The target is bacterial 6,7-dimethyl-8-ribityllumazine synthase.

Target sequence: MQIDKSKLSARGGSVFGGETFVALDYKVGLVASYFNEEITSALINSAKDALEKYQVAEKNIKLVKVAGCVEIPLMLQHLAKSKEYDCLVALGAVVRGETSHFDYVAKIVTEGILKVMLEHHLPIGFGVLTTDNLEQAKERVNTGSVATSAALHSAHLIKQN

Starting nanobody, numbered sequentially along the chain: QVQLQESGGGLVQAGGSLRLSCAASGNTSKLKSMGWYRQAPGKEREFVAAINRDGTTKYADSVKGRFTISRDNAKNTVYLQMNSLKPEDTAVYYCASADGDYWGQGTQVTVSS

Computed backbone of the complex, before any changes:
């Protein structure tokens, strides 16, 4: 039926946002924290699932690991200034613990990522978990895939507009 | 301003081969990665294969090892060589730009058992 064809031919059934596209040429930078390595490794794997779904070529994926979430914004800015990437993804976990530094770390990473993204006009997927405990973080590692899909889609929209 | 025209579809017996072509015309300098998608009756469209200007390729798992995508930049044409065809490969095959902006009208491939 023509209605089914127009639905298929117009924009396609995208998993994210109603558009279908292949990101074979996209260069993607992942900046991940070593801190909370079990959770961060799961976030990375989740992000890679999204990269595969959008057909990002393996040679176009750069992974940089930094000591902790506080170090993420500077590395993101370093990668953004190269102008080699279509999008970046920040991956990490800030979990409320024994210290009172949680609020400072969460603020630094959140505001830093926003600043880099807007200053460089570069999509950055926010895959940094801010949770009250480790169990919440473990339950939310799919955020890596969601953040990566959002970053890829934003890069696609920027290329189209 | 880019037009994509598929050809090479048809009826073939299981185990057979077909070669699909996608000829691009118009402002083809805007085309970077090109791909093939397919849609069987009652199913959602699915990714089949893609190729970029440097020859990097990607394939859906269901066609890996059986299908080969290639391109001829001089002819502005992308090909899909389909070998060892199965009835489940029956679908309308669409050529498309990777960004989703340009689509052909589709060519029917029917694989009989």
């Amino acid at each position: 039926m023509q209605i089914d064809k127009s639905k298929l031919s117009a924009r396609g059934g995208s998993v994210f946002g109603g558009e279908t596209f292949v990101a074979l040429d996209y260069k993607v930078g992942l900046v991940a924290s070593y801190f909370n390595e079990e959770i961060t490794s799961a976030l990375i794997n989740s992000a890679k699932d999204a990269l595969e779904k959008y057909q990002v070529a393996e040679k176009n994926i750069k992974l940089v690991k930094v000591a902790g979430c506080v170090e993420i914004p500077l590395m993101l800015q370093h990668l953004a200034k190269s102008k080699e990437y279509d999008c970046l993804v920040a991956l990490g976990a800030v979990v409320r613990g024994e210290t009172s530094h949680f609020d400072y770390v969460a603020k630094i990473v959140t505001e830093g990522i926003l600043k880099v993204m807007l200053e460089h006009h570069l999509p950055i997927g926010f895959g940094v978990l801010t949770t009250d405990n480790l169990e919440q973080a473990k339950e939310r590692v799919n955020t890596g895939s969601v953040a990566t899909s959002a970053a890829l889609h934003s890069a696609h929209l920027i290329k189209q507009n | 301003q880019v037009q994509l025209q598929e050809s090479g579809g048809g009826l073939v017996q299981a185990g057979g081969s077909l070669r699909l072509s996608c000829a691009a015309s118009g402002n083809t300098s805007k085309l970077k990665s090109m791909g093939w998608y397919r849609q069987a009756p009652g199913k959602e469209r699915e990714f089949v294969a893609a190729i970029n200007r440097d020859g990097t390729t990607k394939y859906a798992d269901s066609v890996k090892g059986r299908f080969t995508i290639s391109r001829d930049n001089a002819k502005n044409t992308v090909y899909l060589q389909m070998n060892s065809l199965k009835p489940e490969d029956t679908a309308v095959y669409y050529c498309a730009s990777a960004d989703g902006d340009y689509w052909g009208q589709g060519t029917q491939v029917t694989v009989s058992s």

Every structure and every effect on binding described here is computed, not measured.

The first mutant, S33A/T56G, ranks worse than the starting design. In the binder, CDR1 Ser33 lies against target Leu24 and hydrogen-bonds to target Asp25, while CDR2 Thr56 hydrogen-bonds to target Lys59. Both hydroxyls disappear and the mutant finds no reliable placement, though either change could be responsible.

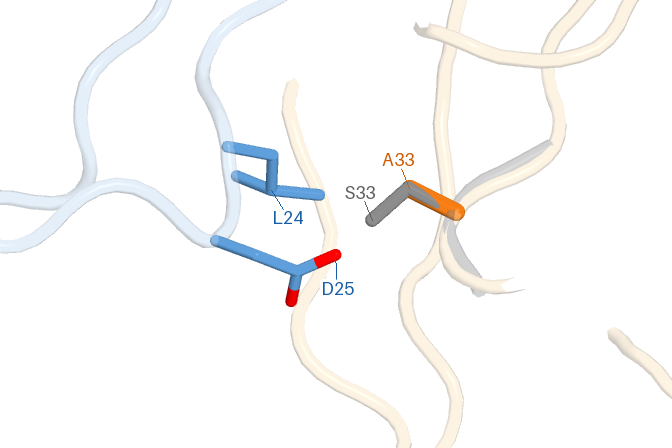
S33A beside target Leu24 and Asp25, overlaid on the starting pose, with the old side chain gray, the new one orange and target residues blue. Only one of the repeated predictions is pictured each time, with dashes for its possible hydrogen bonds; only those that persist from model to model count as bonds in the text.

S33A/D99T also underperforms in silico, and its docking is uncertain. CDR3 Asp99 only grazes target Thr20, Phe21, His156 and Gln160. Suspicion falls on Ala33, shared with the previous mutant, but it is never tested alone.

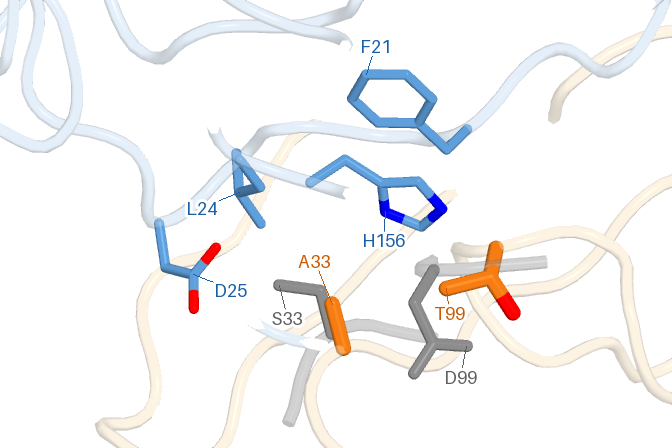
D99T and S33A with target Phe21, Leu24, Asp25 and His156.

With S33V/I51V/D99N, predicted affinity increases. Val33 rests against target Leu24 and Asp25, and Asn99 gains a hydrogen bond to target Gln160. CDR2 position 51 remains marginal. The new contacts apparently outweigh the loss of hydrogen bonds from binder Ser33 and Asn52 to Asp25. All three changes enter the baseline.

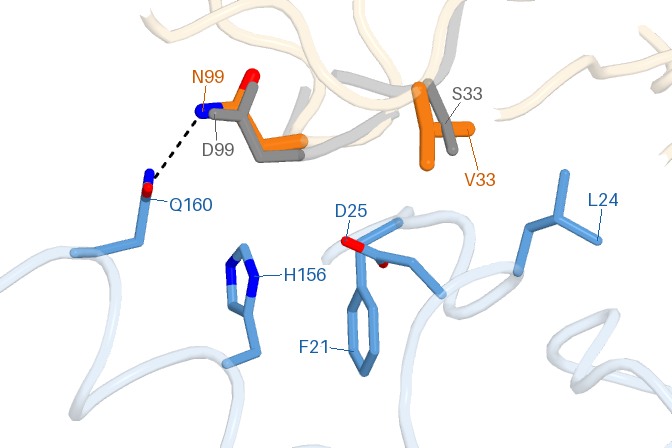
D99N and S33V with target Phe21, Leu24, Asp25, His156 and Gln160.

V33S/T57A/A98S ranks about level with the baseline, which stays. Binder Ser33 and Asn52 regain their hydrogen bonds to target Asp25, and CDR2 position 57 loses only a glancing contact. In CDR3, Ser98 keeps alanine's backbone hydrogen bond to target Val22. Position 33 seems to accept either a small polar or a small branched side chain.

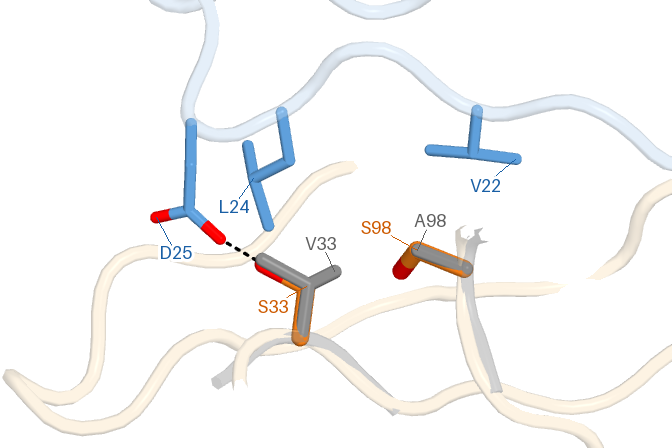
A98S and V33S near target Val22, Leu24 and Asp25, with the old binder overlaid on the new pose.

N52D/D54Y/K58P is predicted to weaken binding sharply, and no dependable pose emerges. These CDR2 changes remove the salt bridges from Asp54 to target Lys59 and from Lys58 to target Glu52. They also put a negative charge near target Asp25 and a proline in the backbone, so there are several possible causes.

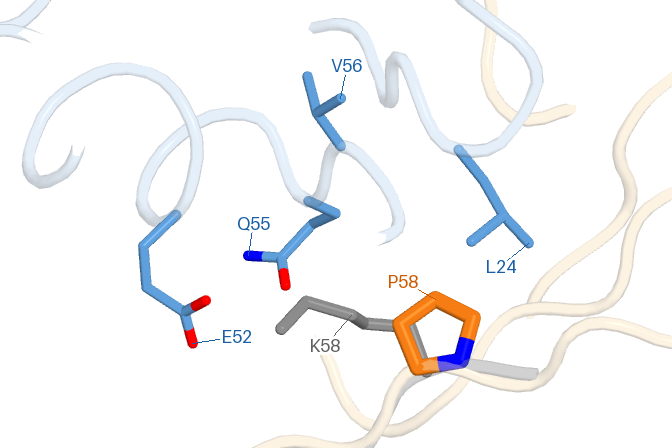
K58P overlaid on the baseline pose, with target Leu24, Glu52, Gln55 and Val56.

A98Q outperforms the baseline in silico and is carried forward. The backbone hydrogen bond to target Val22 survives, and the longer side chain adds hydrogen bonds to the Val22 backbone and to target Asp25. An amide can both donate and accept, which probably suits this loop's exposed backbone and carboxylate. Binder Asn99 now bonds to target His156.

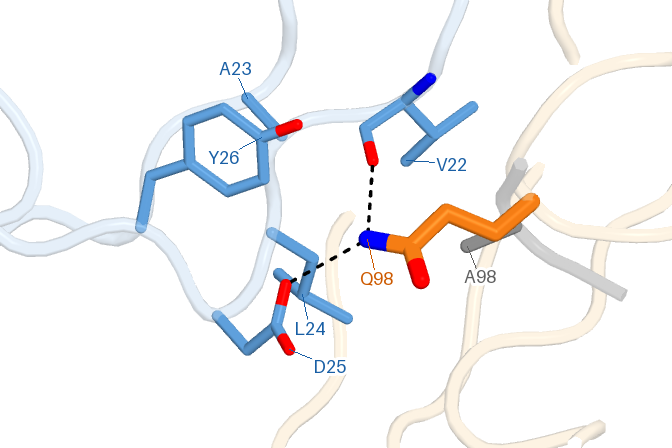
A98Q beside target Val22, Ala23, Leu24, Asp25 and Tyr26.

D54Y on its own ranks far worse, with no trustworthy docking. Binder Asp54 only brushes target Lys59 in this baseline, so its contacts do not explain a loss this large. Its charge, or its influence on the CDR2 turn, may matter.

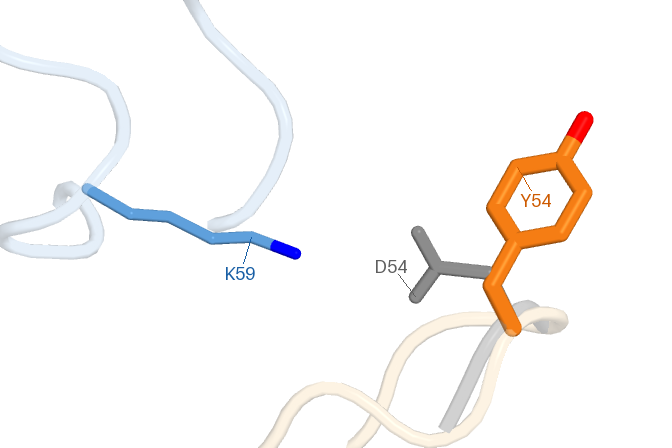
D54Y near target Lys59, overlaid on the baseline pose.

Predicted affinity decreases steeply with V33I/G100S, which does not settle on the target. Binder Val33 fits against target Val22, Leu24 and Asp25, where an extra carbon may be too much. CDR3 Gly100 has no stable contact, but serine could alter the loop's shape.

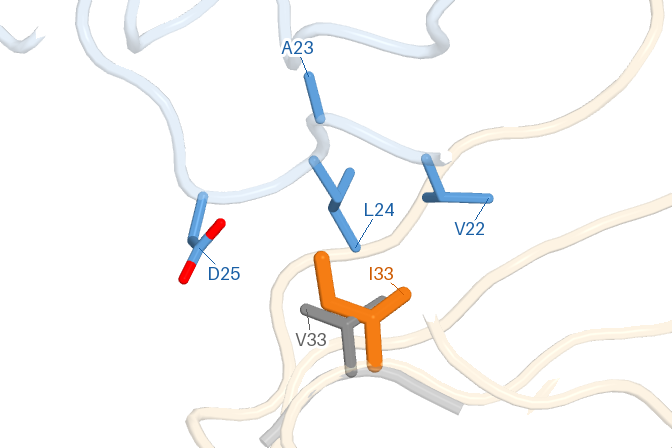
V33I among target Val22, Ala23, Leu24 and Asp25.

T56N is predicted to be very harmful. Binder Thr56 sits against target Leu24 and Lys59 and hydrogen-bonds to the lysine. Asparagine can also accept a hydrogen bond, yet the pose becomes unreliable, suggesting that threonine's compact, branched shape matters too.

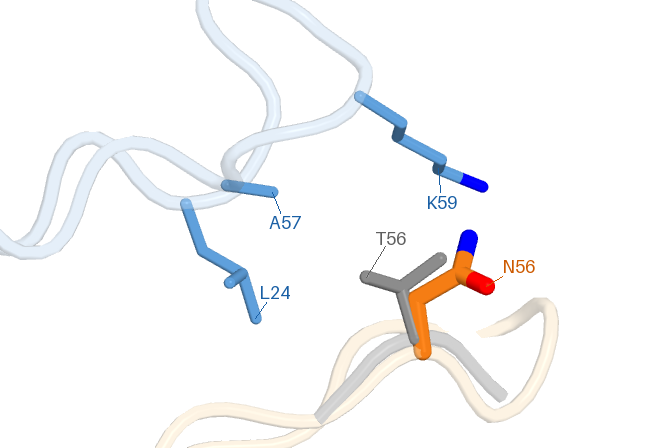
T56N overlaid on the baseline pose, with target Leu24, Ala57 and Lys59.

T56W/Q98E/N99S underperforms by a wide margin and yields no convincing complex. A bulky ring replaces binder Thr56, and Ser99 shortens the side chain that reached target His156. Glu98 cannot donate side-chain hydrogen bonds as glutamine does, and it would face the like charge of target Asp25.

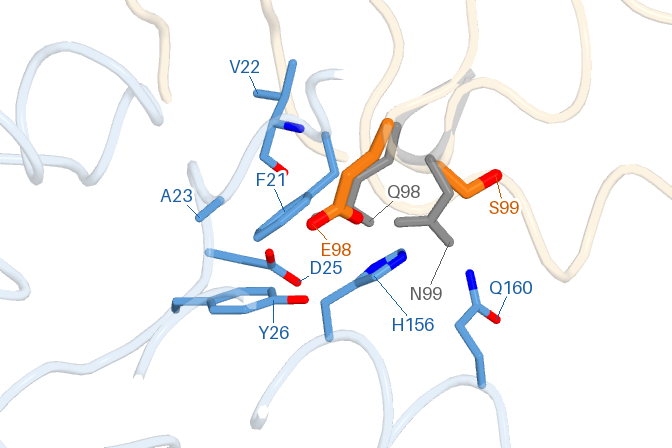
Q98E and N99S overlaid on the baseline pose, with target residues including Val22, Asp25, His156 and Gln160.

For K32Y/T56L, the ranking is much worse and the placement doubtful. CDR1 Lys32 forms a salt bridge with target Asp25 that tyrosine cannot make, and Leu56 has no hydroxyl to offer target Lys59. Either loss could account for the drop.

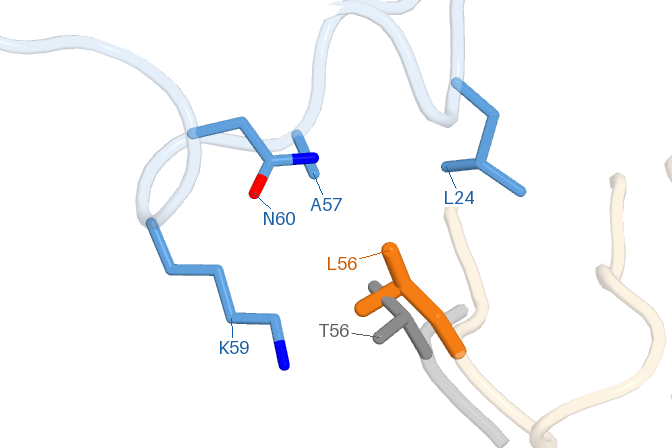
T56L with target Leu24, Ala57, Lys59 and Asn60.

N52Y is predicted to weaken binding greatly. Binder Asn52 simply leans on target Leu24, whereas tyrosine hydrogen-bonds to that residue's backbone and also reaches target Ala57 and Lys59. These contacts arise in a different pose, however, so the ring may not fit the original arrangement. More contacts at one residue need not improve the whole interface.

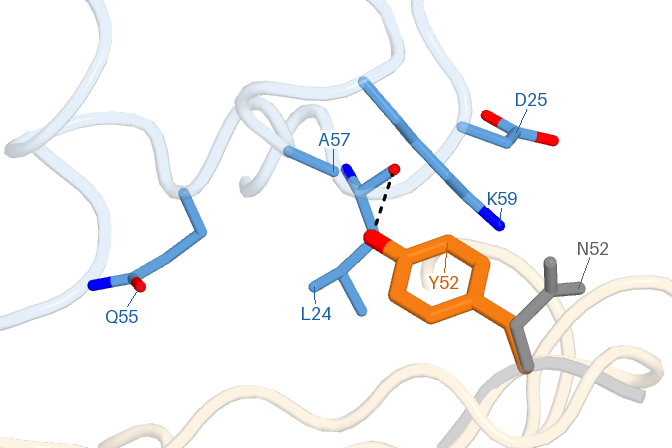
N52Y with target Leu24, Asp25, Gln55, Ala57 and Lys59, the old binder overlaid on the new pose.

K32Y/T57K ranks far below the baseline and lacks a reliable pose. Binder Thr57 is only in passing contact with target Leu24, and alanine was tolerated there in an earlier combination. The lost salt bridge from Lys32 to target Asp25 is the likelier cause, although Lys57 may contribute.

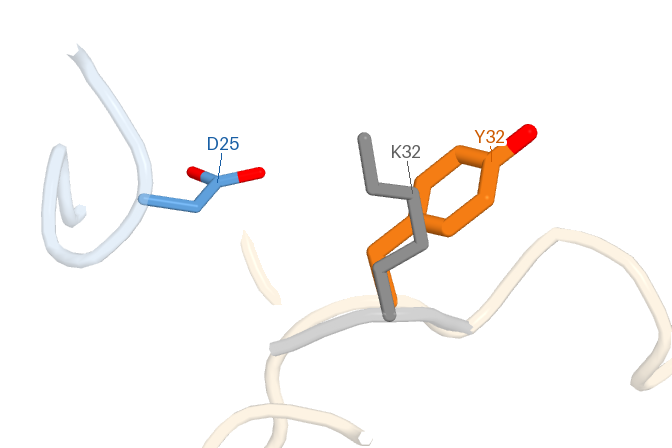
K32Y near target Asp25, overlaid on the baseline pose.

V33Y/D54E/K58Y brings a large decrease in predicted affinity, with docking unresolved. Tyr33 probably crowds the space beside target Leu24, Glu54 lengthens the acid near target Lys59, and Tyr58 gives up the salt bridge to target Glu52. Their effects cannot be separated.

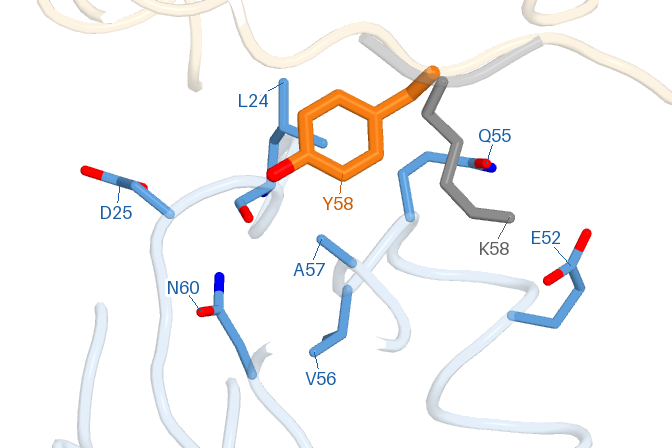
K58Y overlaid on the baseline pose, with target residues including Leu24, Glu52 and Gln55.

T56E/K58R is predicted to be strongly harmful. On paper, Glu56 complements target Lys59 and Arg58 still complements target Glu52, yet no credible pose results. Matching charges appears insufficient when the side chains change in size and shape.

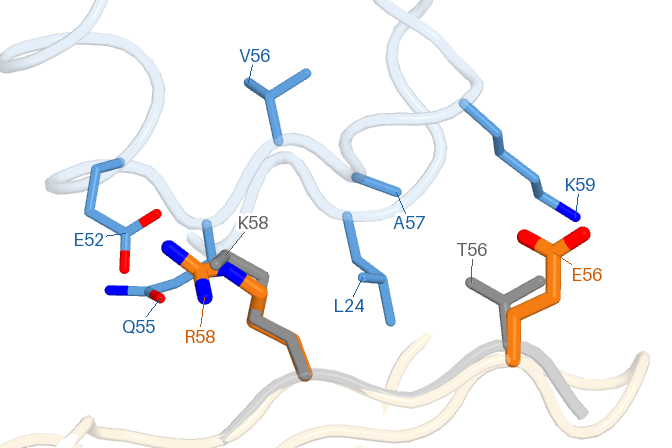
K58R and T56E overlaid on the baseline pose, with target residues including Leu24, Glu52 and Lys59.

V33L/K58E underperforms severely, again without a settled position. Binder Lys58 lies along target Leu24 and Gln55 and pairs with target Glu52, so reversing its charge should turn attraction into repulsion. Leu33 also adds bulk where valine already fits.

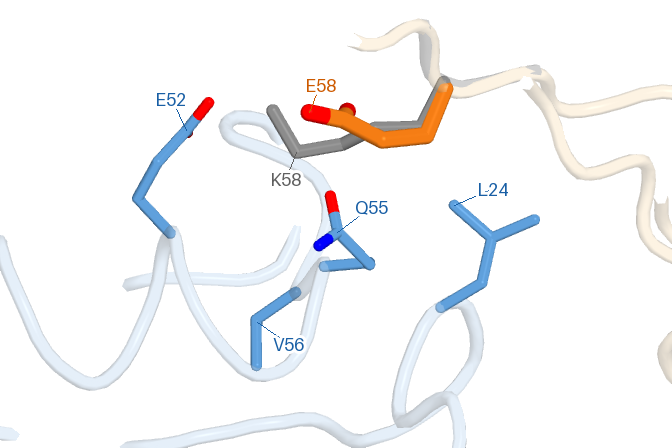
K58E overlaid on the baseline pose, with target Leu24, Glu52, Gln55 and Val56.

N99D/G100F is predicted to strengthen binding and becomes the baseline. Where glycine offered no side chain, Phe100 nestles against target Phe16, Thr20, Phe21 and Val22. Asp99, the starting residue restored, touches target His156 and hydrogen-bonds to target Gln160. The pose shifts, and binder Val33 leaves Val22. Covering a largely hydrophobic patch with a ring plausibly drives the gain, though neither change is isolated.

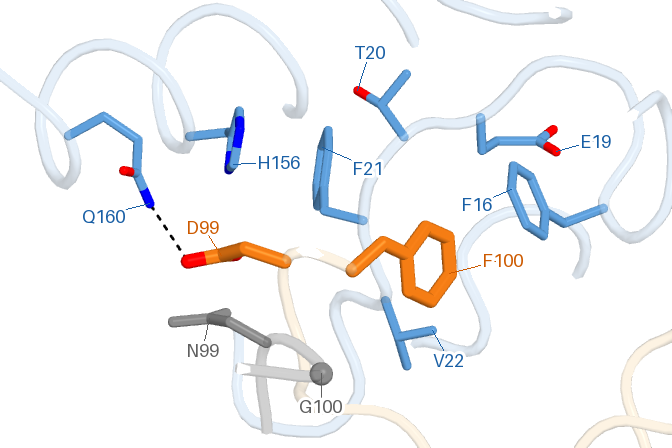
N99D and G100F with target Phe16, Glu19, Thr20, Phe21, Val22, His156 and Gln160.

A50L is predicted to be harmless but no real help, so the baseline keeps alanine. At the start of CDR2, Ala50 hardly reaches target Val22 and Leu24, while leucine contacts both as well as target Gln55. Binder Asp61 also no longer sits close to the like-charged target Glu52. The contacts do not explain why no gain follows.

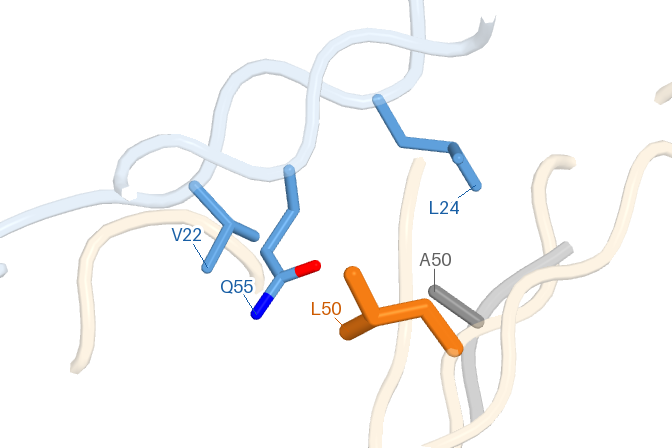
A50L with target Val22, Leu24 and Gln55.

The best design overall carries S33V/I51V/A98Q/G100F. It ranks far better than the start, and its predicted interface is moderately confident.

Final sequence: QVQLQESGGGLVQAGGSLRLSCAASGNTSKLKVMGWYRQAPGKEREFVAAVNRDGTTKYADSVKGRFTISRDNAKNTVYLQMNSLKPEDTAVYYCASQDFDYWGQGTQVTVSS

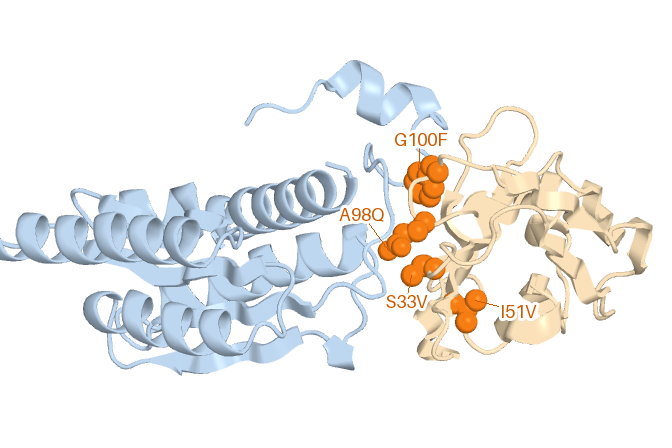
The final complex, with the target pale blue, the binder pale orange and side chains that differ from the start as orange spheres.

The predictions favor a binder that follows the target's loop from Phe16 to Asp25. In CDR3, they favor glutamine at 98 to hydrogen-bond with target Val22 and Asp25, aspartate or asparagine at 99 near the helical target residues His156 and Gln160, and phenylalanine at 100 on the patch formed by target Phe16, Phe21 and Val22. From the binder's framework, Tyr37 meets target Phe16, Phe47 meets target Gln55, and Glu44 hydrogen-bonds to target Ser14, though none of these is varied.

Around target Leu24, the predictions favor small side chains: valine or serine at binder position 33 and asparagine at 52. They also favor keeping binder Asp54 and Thr56 beside target Lys59, binder Lys58 opposite target Glu52, and probably binder Lys32, which pairs with target Asp25 in an intermediate design. The changes to avoid are tyrosine at 52 or 54 and asparagine at 56, each predicted to be harmful alone. On the weaker evidence of combined changes, the same goes for other replacements of Thr56 or Lys58, anything larger than valine at 33, and an acid at 98.